A surface made largely of hydrophobic side chains and proline-rich loop poses an awkward chemical problem. A binder has to cover the greasy groups closely while finding partners for the backbone atoms and hydroxyls scattered among them. This site on the chemotaxis protein CheW, from Geothrix, was such a surface.

The target sequence: MSESRLLLHARAAGRAFLLPVSELREVVPGSPVTPIPSGPPGIQGVVLHHGEFLPVLDWGVVGGDSDHAAPPAVLAVLRPRLGLPLEGLAGTVEAPEGGLNDPPAEDAWGPILAGLCRLENQDLPVLDPDRLLALLHRLRKAR

The starting design, a minibinder of 74 residues: QKLKKVEDIDYEELKKKYKMALKAYKMLIEPGGEKKVNEKDLFKFFKGFLINQGYVVEDEKKFKKLFKKLYKEN

Backbone model:
Amino acid sequence: MSESRLLLHARAAGRAFLLPVSELREVVPGSPVTPIPSGPPGIQGVVLHHGEFLPVLDWGVVGGDSDHAAPPAVLAVLRPRLGLPLEGLAGTVEAPEGGLNDPPAEDAWGPILAGLCRLENQDLPVLDPDRLLALLHRLRKAR
Amino acid sequence: QKLKKVEDIDYEELKKKYKMALKAYKMLIEPGGEKKVNEKDLFKFFKGFLINQGYVVEDEKKFKKLFKKLYKEN
């Protein structure tokens, strides 16, 4: 099965979403996140990953809960070395043929989505890691 | 089950961890790593890093003294 067609079905910030498996280095059990005093906006902190610090996303950038009292259940490590803290996984799905639909204009995730993917009777957001990184760079410049 | 105290880390090992943490912290707080490092912020970061590695801090004053020594040596 080609990685370009597989989507990880996950949950974060109280929301189910899809993440292209081709954009992942790996998925690992979550570990305690070390906060970065005076750190960049949109980054919760770091974890140690293969002997190196890995920045971990703060879902507050898209309106998610910024309460970080507990370690995440799962950490998705993107190819451009950013950790996404996940609440859980629901497996993988194969992308349907055809394009993605546009999200509503008011969707807080809009800036980081590739679009919406229709699965059964649900529209699930598909995360675009390049757009997520672009948002983080813009937040850092505006500081 | 053995509790690892930060105060009992071999000094050369602690220094290696400190240097790794300092380099990472500089890069994380600004691109290029040129921003002046706040001592209190670095202490919080380093302490948090060690705690997340499974260490405990039983003697805060002793740990602060070790940190200040490491900080001065940079």

Every structure and every gain or loss in binding described here was computed, and none was measured in an experiment.

The binder met CheW mainly through its first two helices and the loop between them. Each variant was made from the best design so far and compared with it.

The first variant, I29Q, changed a residue in the binder's first helix that only grazed the target's Ile36, Pro37, Ser38 and Arg140. It was predicted to be very harmful. Glutamine kept those faint contacts and brushed CheW's Gly39, but hydrogen bonds vanished nearby, from binder Tyr25 to the backbone of target Pro37 and from the backbone of binder Leu28 to target Arg140. The isoleucine may have helped hold its neighbours in position.

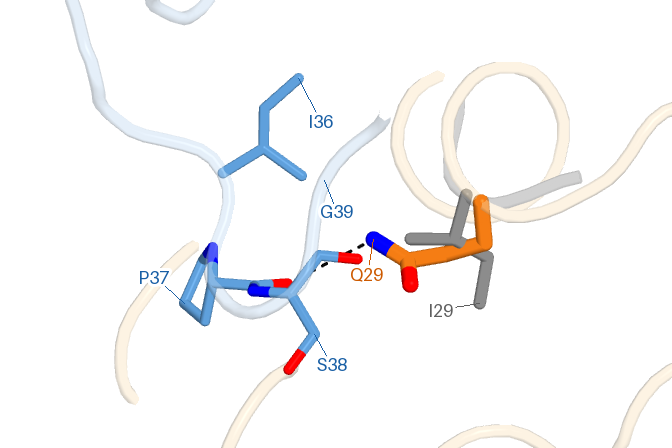
I29Q beside target Ile36, Pro37, Ser38 and Gly39, with the old side chain in gray, the new one in orange and the target's residues in blue. Each close-up shows one of several predicted models, with close polar atoms joined by dashes; a bond that most other predictions lack is treated as absent in the text.

In the second helix, Q53K replaced a glutamine that lightly touched the target's Leu48. The mutation was predicted to be harmful. Lysine actually packed more fully against that leucine, so the contacts alone did not explain the result, though a charge beside a hydrophobic group may have carried a cost.

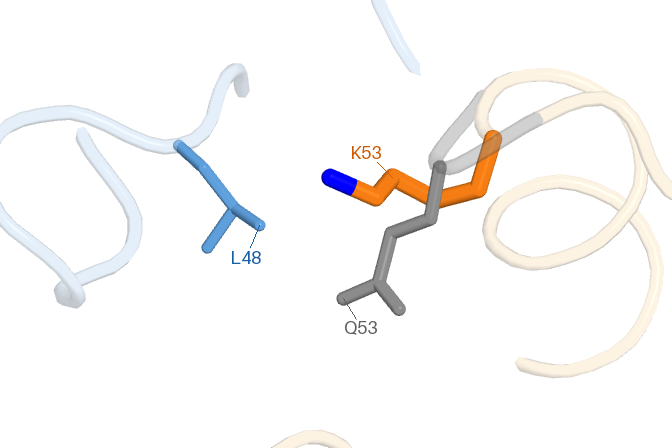
Q53K next to the target's Leu48.

Pro31, in the binder's loop, rested against the target's Arg140, and P31K exchanged it for lysine. The prediction was that this would be very harmful. The backbone of the new residue hydrogen-bonded to Arg140, while binder Leu28 lost its own bond to that arginine. Removing the rigid proline may have loosened the loop, and a positive side chain was probably a poor neighbour for arginine.

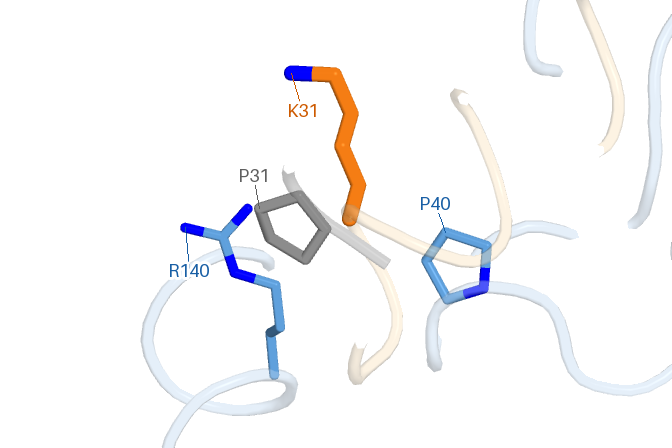
P31K with the target's Pro40 and Arg140.

P31L put leucine in place of the same proline beside target Arg140. This was predicted to be harmful. Leucine lay against CheW's Pro40 instead, the bond from binder Leu28 to Arg140 disappeared again, and binder Lys44 came away from target Pro37. Both replacements suggested that proline helped set the local backbone geometry.

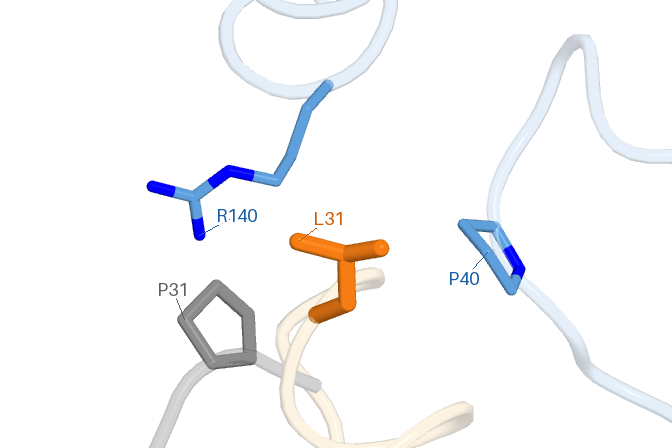
P31L with the target's Pro40 and Arg140.

L28M+P31L paired that loop mutation with a change at binder Leu28, which packed against target Ile36 and Val46 besides bonding to Arg140. Together they were predicted to be harmless, with no real gain, and were not kept. Met28 retained the packing without the hydrogen bond, Leu31 reached both Pro40 and Arg140 of CheW, and binder Lys44 and Phe45 lost their contact with target Pro37. Since P31L alone had fared worse, methionine apparently compensated for it, perhaps because its flexibility let the altered loop settle.

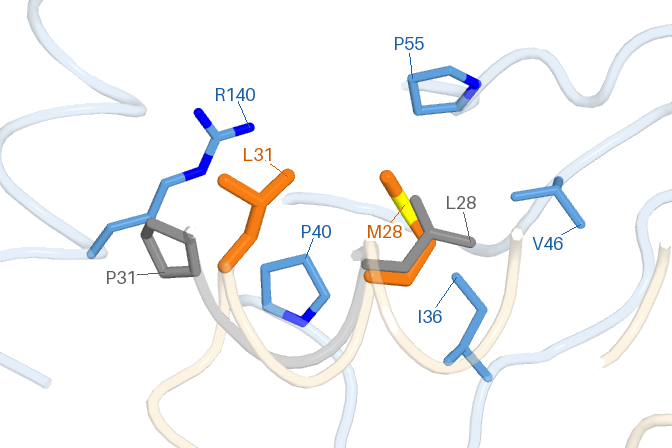
L28M+P31L among target Ile36, Pro40, Val46, Pro55 and Arg140.

Y25K altered the first-helix tyrosine that lay over the target's Ile36 and Pro37 and hydrogen-bonded to the proline's backbone. It came out as very harmful in the prediction. The variant could not be placed on CheW with confidence, leaving its contacts unknown. A flexible, charged chain was presumably a poor substitute for a broad ring on this nonpolar stretch.

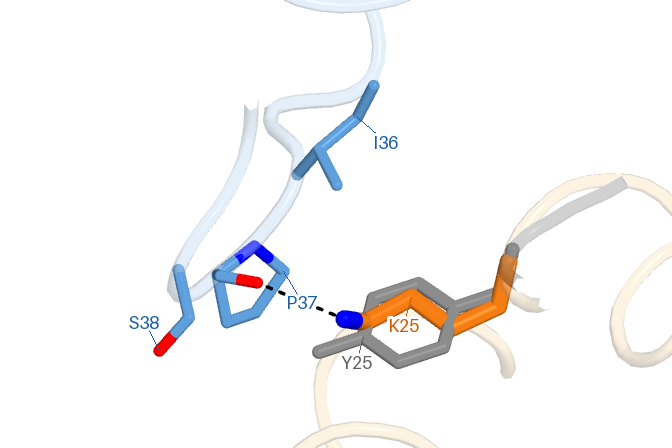
Y25K near target Ile36, Pro37 and Ser38.

With Y25I, the tyrosine covering target Ile36 and Pro37 became a branched hydrophobic residue. This too was predicted to be very harmful. Isoleucine only skimmed Ile36 and had no hydroxyl to offer, and binder Met20 lost its packing on target Phe53. Hydrophobicity alone seemed insufficient without tyrosine's reach and hydrogen bond.

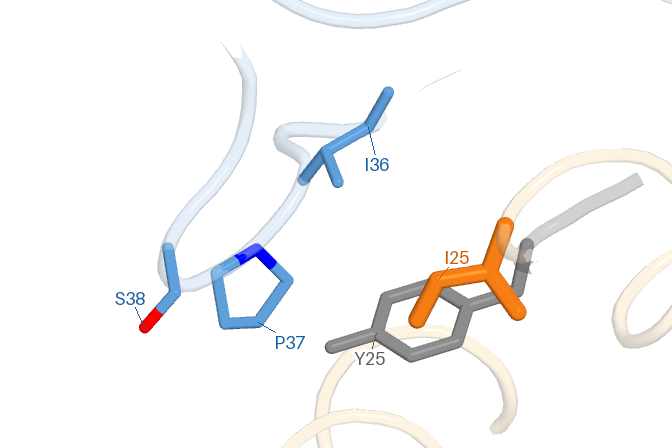
Y25I near target Ile36, Pro37 and Ser38.

D41E lengthened a second-helix aspartate that sat against the target's Pro37 and hydrogen-bonded to Ser38. The predicted effect was harmful. Glutamate made the same contacts, which left the loss unexplained, although a longer chain may be costlier to hold in place.

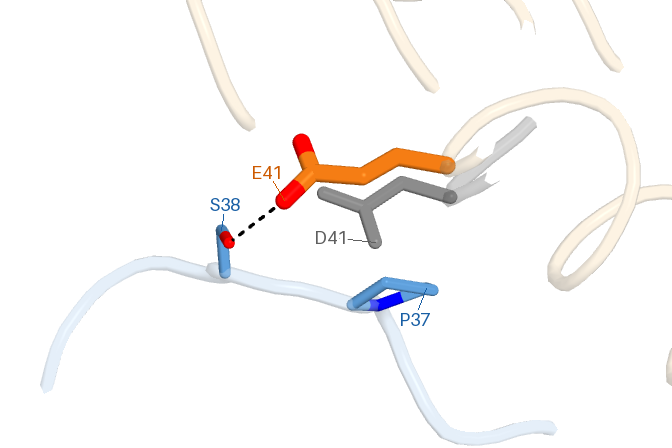
D41E beside the target's Pro37 and Ser38.

Binder Phe45 lay at the centre of the interface, against CheW's Thr34, Ile36, Pro37, Val46 and Phe53. Enlarging it through F45W was predicted to be very harmful. No reliable arrangement of the complex emerged, and a plausible reading is that tryptophan was too large for a space that phenylalanine already filled.

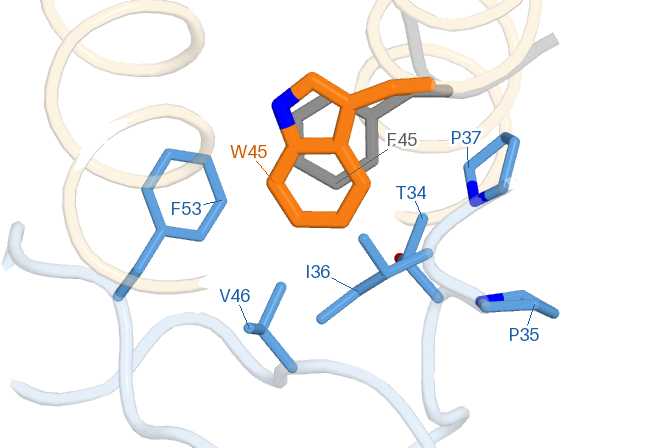
F45W among target Thr34, Pro35, Ile36, Pro37, Val46 and Phe53.

A24G+G48D changed both helices: binder Ala24 leaned on target Phe53, while binder Gly48 just reached target Thr34. The pair was predicted to be helpful and became the best design so far. Gly24 now only grazed Phe53, Asp48 brushed target Thr34 and Pro35, and binder Met20 lost its packing on Phe53. These thinner contacts did not explain the gain. Replacing a glycine may have steadied the second helix, or trimming the alanine may have freed room, but neither mutation was tried alone.

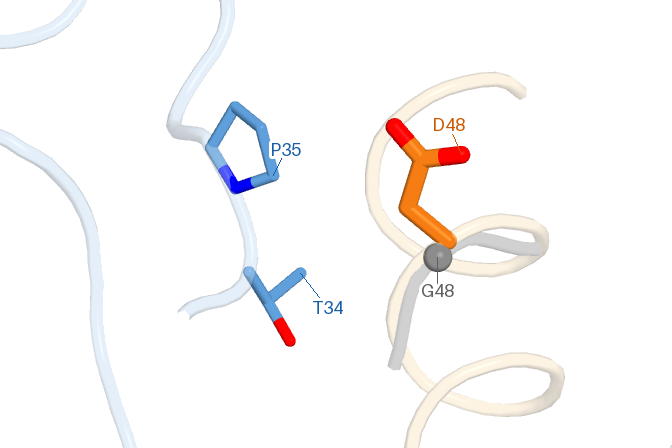
The G48D mutation beside the target's Thr34 and Pro35.

On that new background came Y25W+F49M. Binder Tyr25 touched target Ile36 and bonded to the backbone of Pro37, while binder Phe49 covered the target's strand residues Leu48 and Phe53. The combination was predicted to be very harmful. Tryptophan packed against Ile36 and Pro37 without the hydrogen bond, and methionine kept Phe53 but lost Leu48. Binder Leu28 gained a contact with target Pro55. Either the missing bond or the reduced cover of the strands could have been responsible, or both.

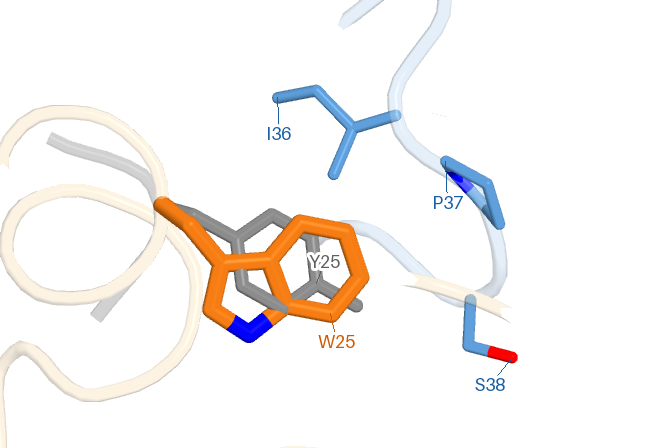
The Y25W mutation near target Ile36, Pro37 and Ser38.

K44W swapped a second-helix lysine lying along the target's Pro37 for tryptophan. The prediction marked it as very harmful. Despite its size, tryptophan hardly met the proline. Lysine's slender hydrocarbon stem could probably follow this surface in a way that a rigid ring could not.

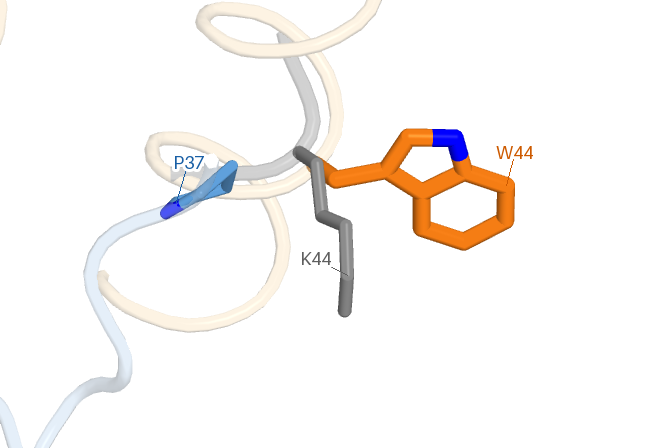
K44W next to the target's Pro37.

D41I made a hydrophobic residue of the aspartate that contacted target Pro37 and bonded to Ser38. It was predicted to be very harmful. Isoleucine still touched Pro37 but could not bond to the serine. Binder Lys44 also left Pro37, while binder Leu28 picked up target Pro55. Taken with the milder loss from glutamate, this suggested a need for a hydrogen-bond acceptor on a short side chain.

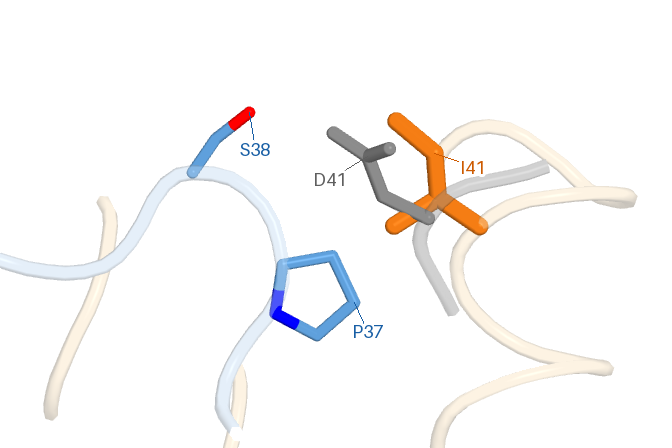
D41I beside the target's Pro37 and Ser38.

E34K reversed the charge of a binder loop residue that had no lasting contact with CheW. Predicted to be helpful, it joined A24G+G48D in the best design so far. Lysine made no lasting contact either, so the interface offered no direct explanation. Longer-range electrostatics or a shift in the loop's preferred shape might have contributed.

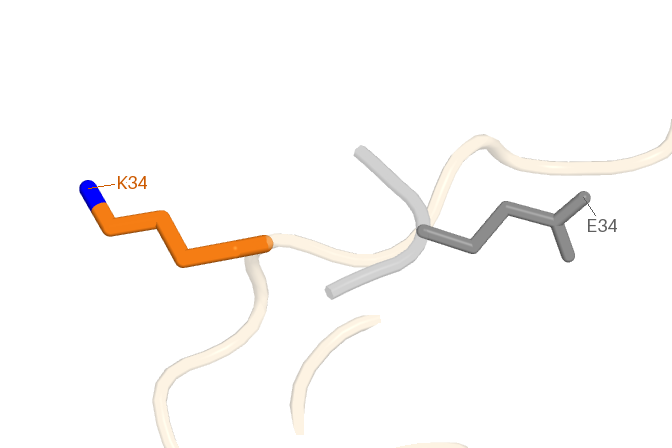
E34K, with the old binder laid onto the new pose and no target residue close enough to draw.

In this updated design, Met20 of the first helix packed against the target's Leu48 and Phe53. Changing it by M20L was predicted to be harmful. Leucine made only glancing contact with target Leu48, Gly51 and Phe53, and binder Tyr25 lost packing on target Pro37. The shorter, branched side chain probably lacked the reach for this patch.

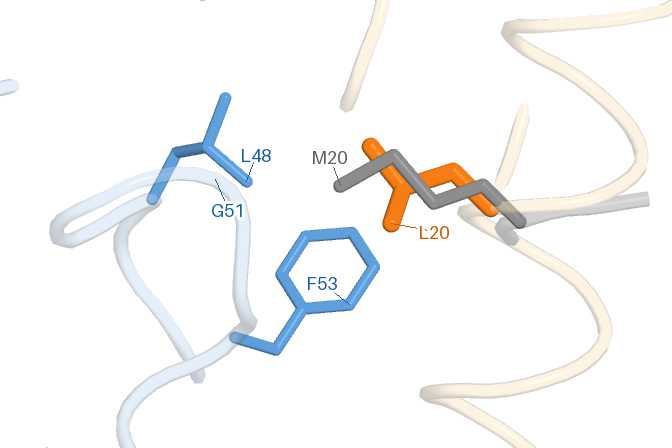
M20L facing target Leu48, Gly51 and Phe53.

M20F placed an aromatic ring where the same methionine met target Leu48 and Phe53. The change was predicted to be helpful and was carried forward. Phenylalanine packed against both residues, probably supplying the reach that leucine lacked along with a broader, stiffer face than methionine's.

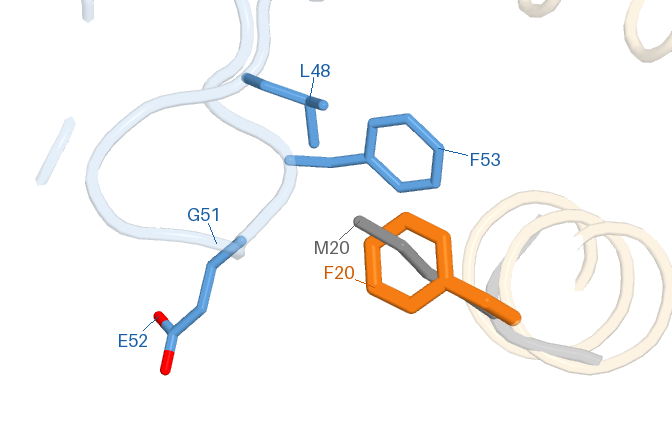
M20F facing target Leu48, Gly51, Glu52 and Phe53.

K35A removed a positive charge in the binder's loop that sat near the target's likewise positive Arg143. It was predicted to be harmless but no improvement, so the lysine stayed. Alanine had no persistent contact with CheW. Any repulsion it relieved may have been weak, as is common between charges exposed to water.

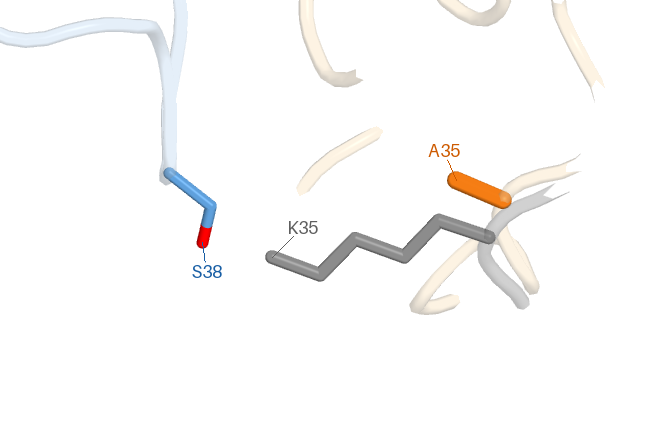
K35A with the target's Ser38.

The best design overall carried M20F+A24G+E34K+G48D. It was predicted to bind far better than the starting design, and its interface was modelled with confidence.

Its sequence: QKLKKVEDIDYEELKKKYKFALKGYKMLIEPGGKKKVNEKDLFKFFKDFLINQGYVVEDEKKFKKLFKKLYKEN

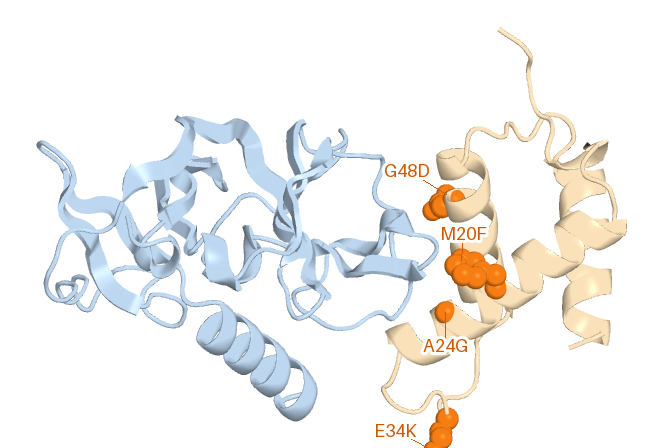
The whole final complex, with CheW in pale blue, the binder in pale orange and the side chains that differ from the start as orange spheres.

For this face of CheW, the predictions favoured a closely fitted hydrophobic centre. Binder Phe45 spanned the target's loop and strands, Leu28 covered target Ile36, Val46 and Phe53, and phenylalanines at binder positions 20 and 49 lay over target Leu48 and Phe53. Along the target's loop, they favoured tyrosine at binder position 25 to bond to the Pro37 backbone, a short aspartate at 41 to bond to Ser38, and a slim lysine at 44 against Pro37. Binder Asn52, never varied, added hydrogen bonds to target Thr34 and the Val33 backbone.

At the edge, the predictions favoured keeping binder Ile29 and Pro31, which seemed to support the backbone bond from Leu28 to target Arg140, although leucine at 31 was tolerated alongside methionine at 28. They also favoured binder Lys34 and the pairing of Gly24 with Asp48, which ended up against target Pro35, for reasons the contacts left unclear. The changes to avoid were tryptophan at binder positions 44 or 45, a shorter side chain at 20, lysine at 31 or 53, and replacements that gave up the hydrogen bonds of Tyr25 or Asp41.